# Side-chain replacements in a minibinder against BAV3236

The target is the UPF0178 protein BAV3236 from Bordetella avium.

Target sequence: MHIWVDADACPAVIKDILFRAAQRWQIPLTLVANQMLRTPPSALIRAVQVPRGFDVADAHIATHAVAGDLVITADIPLAADVLAKGALALNPRGERYSPDTIRERLSLRDMMEELRASGVDTGGPAAFSQADRKAFANQLDALLARQAAQASRP

Starting binder sequence: MSKETREFLRELRENGKVFISDNEVYIYDEEEGRYFSLKQLAEGIIETIQFATEEEAVAFYEETTQ

Structure prediction before any mutation:
């Protein structure tokens, strides 16, 4: 398993949780962003800086993630792409994306964008909270523990 | 320790940097006391790994250059 992080929209506290989890579970982790990232010194943790541009970081992750990898992203199209390859996808607010529901999530996103383009005020996302941090930590721990139990089977 | 690893370590200690190729370098940063591996994966795409100690950097070098 390799963890890929869409780090441009990832809160610092979520990155800290991911760094600790990568060390604890001994899982390679790559953060991808359009700016220089600070990372702890670890052979397991790498930073990849990509050029500024629409979807450049997403394209890098979608190209390199393989089946069984975990992708951390708030971008629903990227989540859909990596799920189609057999990877896992987790939102920084603790939502695990599912192949069974991702099409519905894409449709809702597209409808909301259409409403905003027509001038409807749909509101913004809620502020990132301590509950979001806790939900993410719990979902990440459960996911990684399940993967570790599966890896220990013959 | 292989001959290649001894040469890597000698150059790192003497010069504070070792070019592995046109696209890859190891650097010792005296100000932070840390070691870096920088690799250009493609035009404008840079991969960075940090190490706290010389031993960690050497081990990573050995693991990746077999």
């Amino acid at each position: 398993m390799h963890i890929w992080v869409d780090a441009d929209a990832c809160p610092a506290v979520i990155k800290d949780i991911l760094f600790r989890a990568a060390q604890r579970w001994q899982i390679p982790l790559t953060l991808v962003a359009n700016q220089m990232l600070r990372t702890p010194p670890s052979a397991l943790i790498r930073a990849v800086q990509v050029p500024r541009g629409f979807d450049v970081a997403d394209a890098h992750i979608a190209t390199h993630a393989v089946a069984g990898d975990l992708v951390i992203t708030a971008d629903i199209p990227l989540a859909a792409d990596v799920l189609a390859k057999g990877a896992l996808a987790l939102n920084p607010r603790g939502e695990r994306y599912s192949p069974d529901t991702i099409r519905e999530r894409l449709s809702l996103r597209d409808m909301m964008e259409e409403l905003r383009a027509s001038g409807v005020d749909t509101g913004g996302p809620a502020a990132f909270s301590q509950a979001d941090r806790k939900a993410f930590a719990n979902q990440l721990d459960a996911l990684l523990a399940r993967q570790a139990a599966q890896a220990s089977r013959p | 320790m292989s001959k290649e690893t001894r040469e890597f370590l000698r150059e790192l200690r003497e010069n504070g940097k070792v070019f592995i190729s046109d696209n890859e370098v190891y650097i010792y940063d005296e100000e932070e006391g840390r070691y870096f591996s920088l690799k250009q994966l493609a035009e404008g795409i840079i991969e960075t790994i940090q190490f706290a100690t010389e031993e960690e950097a050497v081990a990573f070098y050995e693991e990746t250059t077999q």

Nothing here has been assayed: all structures and effects on binding are computed predictions.

## Arg34 to Gln, Gly44 to Trp, Gln50 to Ser, Ala52 to Glu

Engineered into the starting binder, these replacements are predicted to loosen binding greatly. Originally, binder Arg34, Gln50 and Ala52 gather around target Pro41, and Gln50 hydrogen-bonds to the target backbone at Thr39. The variant has no reliable placement. A shorter serine and a new charge beside the nonpolar proline may contribute, as may bulk at Gly44. The starting design remains the current lead.

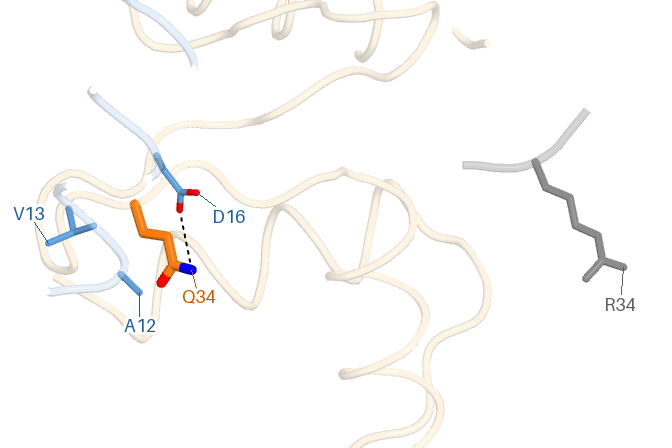
Arg34 to Gln, with the old binder overlaid on the new pose, the old side chain gray, the new orange, and target Ala12, Val13 and Asp16 blue. Here and below, any dashes link polar atoms that lie close in one sampled model; some don't hold up in repeat predictions, and the text doesn't count them.

## Phe51 to Leu

Were the binder to take on Phe51 to Leu, the expected result would be improved binding. Both side chains rest against target Ala43, where the smaller, more flexible leucine may fit more easily. Elsewhere, binder Glu32 gains a salt bridge to target Arg38. Leu51 is carried forward.

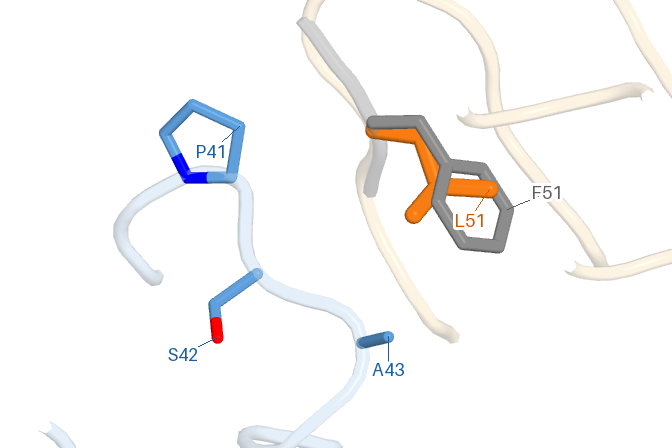
Phe51 to Leu, beside target Pro41, Ser42 and Ala43.

## Glu47 to Asp, Ile49 to Trp, Leu51 to Phe, Ala52 to Phe

With these replacements in place, the binder is predicted to bind far worse. In the current lead, Glu47 forms a salt bridge with target Arg46, and Ile49 lies against the same arginine. Aspartate has less reach, and three aromatic side chains could crowd the interface, but the new pose is too uncertain to confirm either explanation. None is kept.

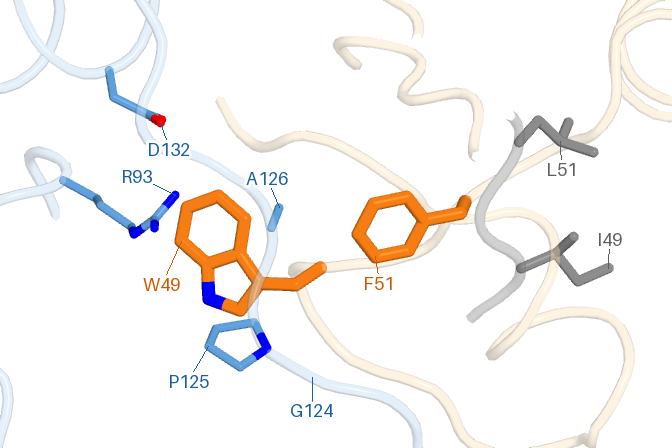
Ile49 to Trp and Leu51 to Phe, overlaid in the new pose, with target Arg93, Pro125 and Asp132.

## Arg34 to Ala, Phe36 to Arg, Thr48 to Gly, Gln50 to Trp

Built into the current lead, this set sharply weakens computed binding. Binder Thr48 and Gln50 ordinarily pair through their backbones with target Ala47 and Ser42, while Arg34 meets target Pro41 and Phe36 makes no lasting contact. The variant yields no dependable complex and is set aside.

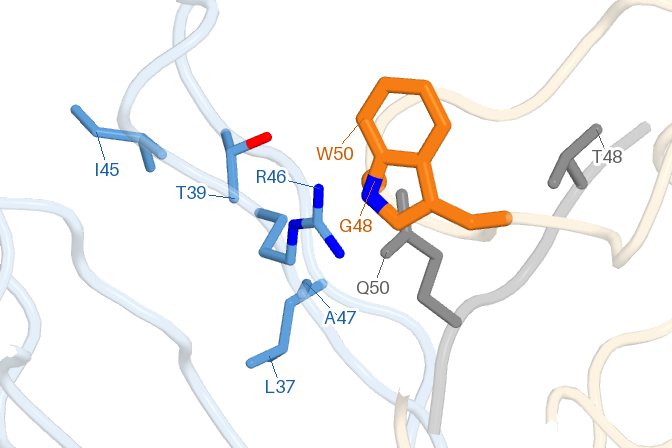
Gln50 to Trp and Thr48 to Gly, overlaid in the new pose, with target Thr39, Arg46 and Ala47.

## Thr48 to Gly, Gln50 to Trp

Were the binder to adopt only this pair, a large loss of binding would again be predicted. The pair thus suffices to unsettle the pose in this background. Glycine may loosen the pairing strand, and tryptophan lacks the amide that reaches target Thr39. The current lead stands.

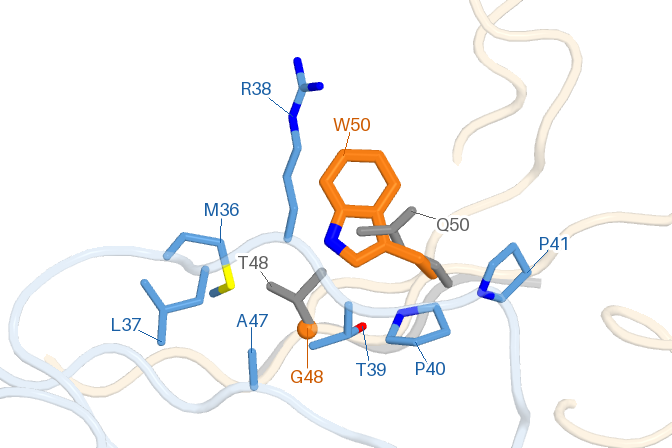
Gln50 to Trp and Thr48 to Gly, with target Met36, Thr39, Pro41 and Ala47.

## Leu41 to Thr, Ile45 to Phe

Carrying these two replacements, the binder is expected to bind worse. Binder Ile45 leans on target Val50, whereas Phe45 also reaches target Val48, Pro51 and His60, and binder Glu43 gains a hydrogen bond to target His64. However, Thr41 gives up leucine's glancing contacts, and the salt bridge to target Arg38 disappears. Broader contact need not mean a better fit, and both replacements are dropped.

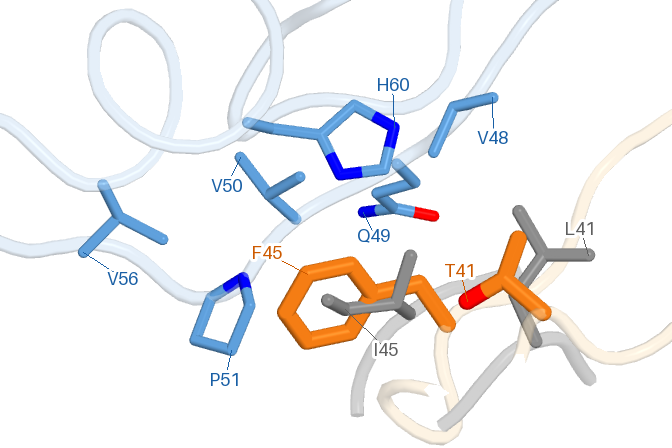
Ile45 to Phe and Leu41 to Thr, with target Val48, Val50, Pro51 and His60.

## Ile46 to Gln, Glu47 to Tyr

Introduced together, these replacements greatly loosen modelled binding. No trustworthy pose emerges. Tyrosine cannot supply the charge that complements target Arg46, and glutamine may be a poorer support for the strand where binder Ile46 pairs with target Gln49. Neither is retained.

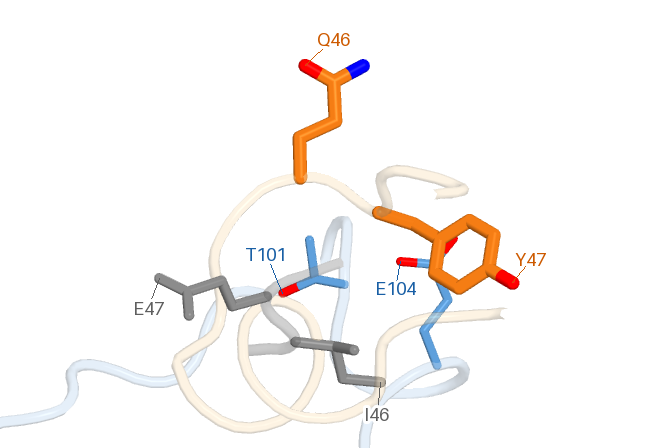
Glu47 to Tyr and Ile46 to Gln, overlaid in the new pose, with target Thr101 and Glu104.

## Gly44 to Met, Glu47 to Tyr, Thr48 to Glu, Ile49 to Glu

Were the binder to take on this set, predicted binding would fall steeply. Target Arg46 loses both its acidic partner, Glu47, and its nonpolar neighbour, Ile49, and the binder's position becomes uncertain. New glutamates farther along the strand apparently do not compensate. The current lead is unchanged.

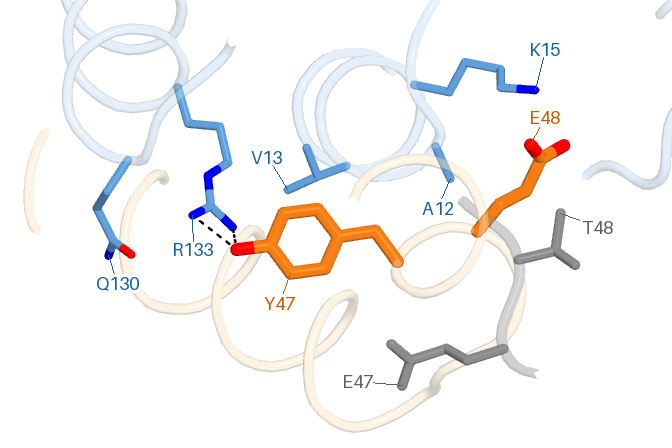
Glu47 to Tyr and Thr48 to Glu, overlaid in the new pose, with target Lys15, Gln130 and Arg133.

## Leu9 to Lys, Ile46 to Phe, Thr48 to Gly, Gln50 to Trp

With these four in place, the binder is predicted to bind better. Binder Phe46, Gly48 and Trp50 preserve the backbone hydrogen bonds to target Gln49, Ala47 and Ser42. Trp50 gives up the bond to target Thr39 but lies against Arg38 and Pro41, both good partners for an aromatic ring. Binder Glu32 also settles against that arginine.

Gly48 and Trp50 fare badly as a pair alone, so Lys9, Phe46 or both account for the difference. Neither adds a target contact, which leaves the mechanism unexplained. All four enter the current lead.

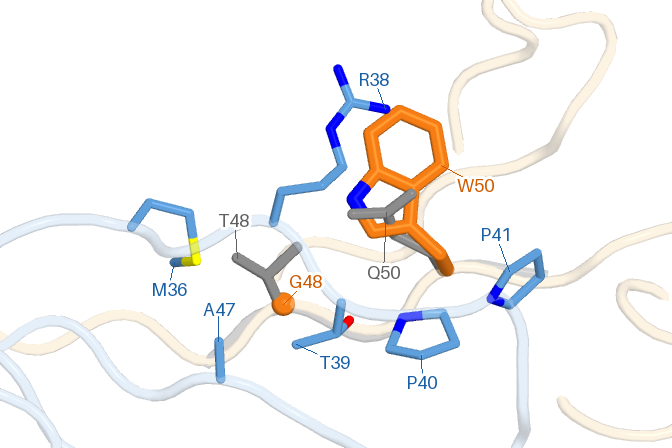
Gln50 to Trp and Thr48 to Gly, with target Arg38, Pro41 and Ala47.

## Glu11 to Tyr, Arg34 to Ala

Engineered into the current lead, this pair weakens predicted binding. Binder position 11 has no stable target contact in either form. Ala34 still meets target Pro41, but binder Ala52 no longer does, while Ile49 gains contact with target Ala43. Thinner coverage of the proline may matter, though neither replacement is tested alone. Both are discarded.

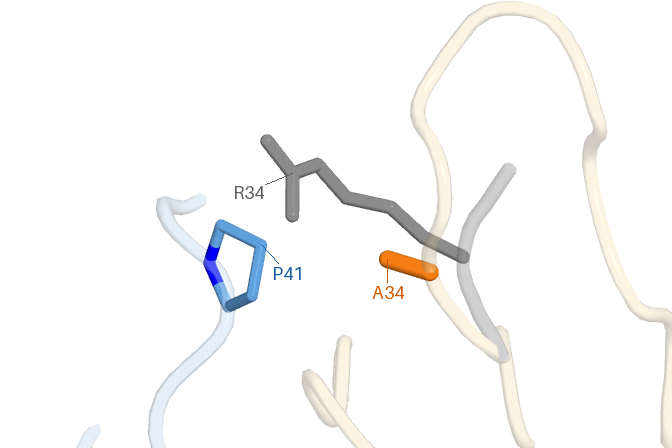
Arg34 to Ala, beside target Pro41.

## Arg34 to Trp, Gly48 to Met

Were the binder to acquire these two, the computed result would be tighter binding. Trp34 takes over arginine's contact with target Pro41. Met48 keeps the backbone bond to target Ala47 and adds packing against target Met36, which glycine has no side chain to provide. Either or both could explain the gain, and both are carried forward.

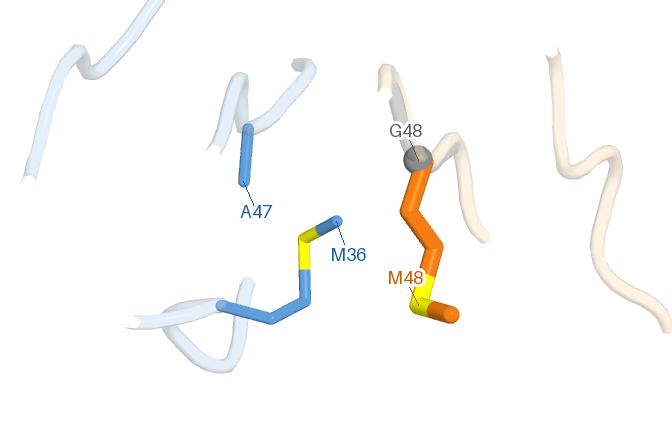
Gly48 to Met, with target Met36 and Ala47.

## Met48 to Thr, Trp50 to Gln

With these starting residues restored, the binder is expected to bind far worse. Thr48 still touches target Met36, Gln50 recovers its bond to target Thr39, and the backbone pairing survives. Elsewhere, binder Ile49 gains contacts, but Glu32 loses its salt bridge to target Arg38 and Phe60 leaves target Ala43. These losses may reflect a shift in how the binder sits, although the contacts hardly explain so large an effect. Met48 and Trp50 stay.

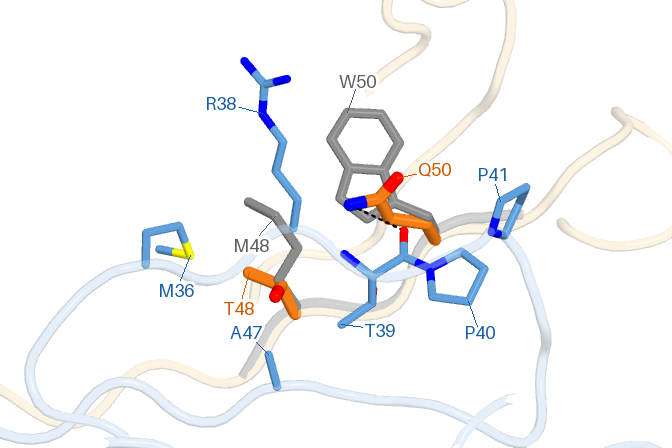
Trp50 to Gln and Met48 to Thr, with target Met36, Arg38, Thr39 and Pro41.

## Trp34 to Ala, Tyr35 to Trp, Leu41 to Ile, Leu51 to Phe

Built into the current lead, these replacements leave predicted binding about the same. Binder positions 34 and 52 release target Pro41, and Phe60 loses target Ala43, which Phe51 still touches. Meanwhile, binder Ile41 packs against target Val48 and binder Ile45 reaches target His60. Position 35 makes no steady contact. Gains at one end may offset losses at the other, and the variant is not adopted.

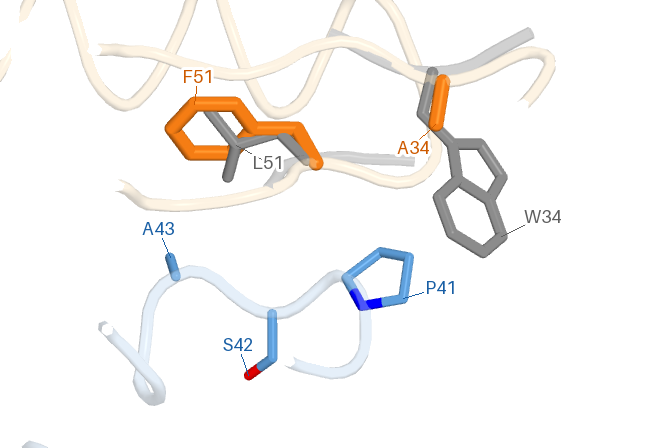
Leu51 to Phe and Trp34 to Ala, with target Pro41, Ser42 and Ala43.

## Lys17 to Tyr, Glu47 to Gln, Met48 to Gly, Thr65 to Ser

Were the binder to take on these four, a severe loss of binding would be expected. The variant cannot be placed with confidence. Binder Lys17 and Thr65 lack persistent target contacts, so the likelier causes are removal of the charge facing target Arg46 and of the side chain against target Met36. None is kept.

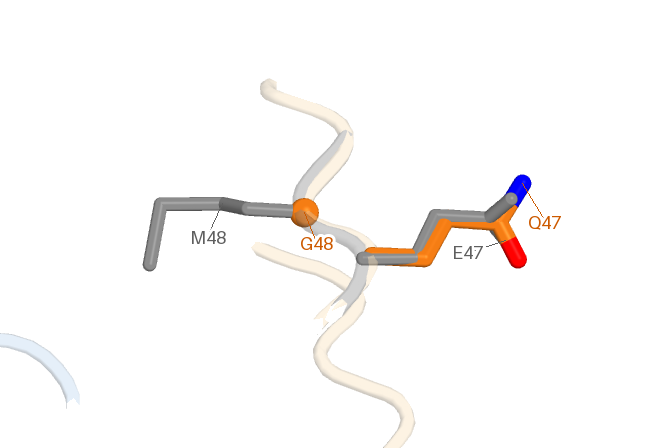
Glu47 to Gln and Met48 to Gly, overlaid in the new pose, with no target residue near enough to draw.

## Gly44 to Trp, Ile45 to Ala, Ile49 to Asp, Trp50 to Ser

With this set in place, the binder is predicted to bind much more weakly. In the current lead, Ile45, Ile49 and Trp50 cover target Val50, Arg46 and Pro41, respectively. Small or charged substitutes probably strip away that packing, and tryptophan may strain the loop at Gly44, but the new pose is unreliable. The current lead is retained.

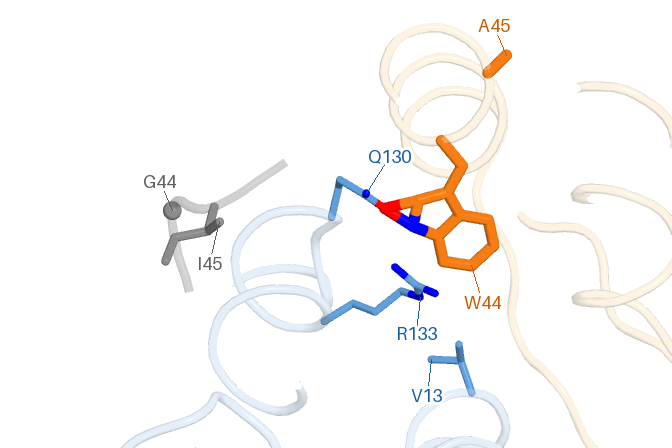
Gly44 to Trp and Ile45 to Ala, overlaid in the new pose, with target Val13, Gln130 and Arg133.

## The resulting binder and the target's preferences

The best design carries Leu9 to Lys, Arg34 to Trp, Ile46 to Phe, Thr48 to Met, Gln50 to Trp and Phe51 to Leu. It is predicted to bind far better than the start, with a confidently modelled interface.

Final sequence: MSKETREFKRELRENGKVFISDNEVYIYDEEEGWYFSLKQLAEGIFEMIWLATEEEAVAFYEETTQ

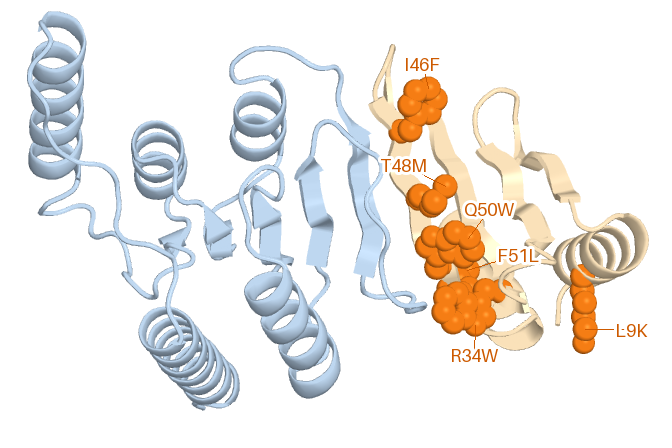
The final complex, with the target pale blue, the binder pale orange and side chains that differ from the start as orange spheres.

The predictions favor a binder strand whose backbone at positions 46, 48 and 50 pairs with target Gln49, Ala47 and Ser42. Nonpolar binder side chains flank this pairing: Ile45 on target Val50, Met48 on Met36, Ile49 along Arg46, and Leu51 and Phe60 on Ala43. Binder Trp34, Trp50 and the small Ala52 surround target Pro41, while the acidic Glu47 and Glu32 complement target Arg46 and Arg38. Only the benefit of Leu51 is shown by a single replacement.

The predictions disfavor every variant that replaces binder Glu47, Ile45 or Ile49, although each carries other changes too. They also disfavor Gly48 with Trp50 in the absence of Lys9 and Phe46, so replacements along this strand are best judged in the sequence that will carry them.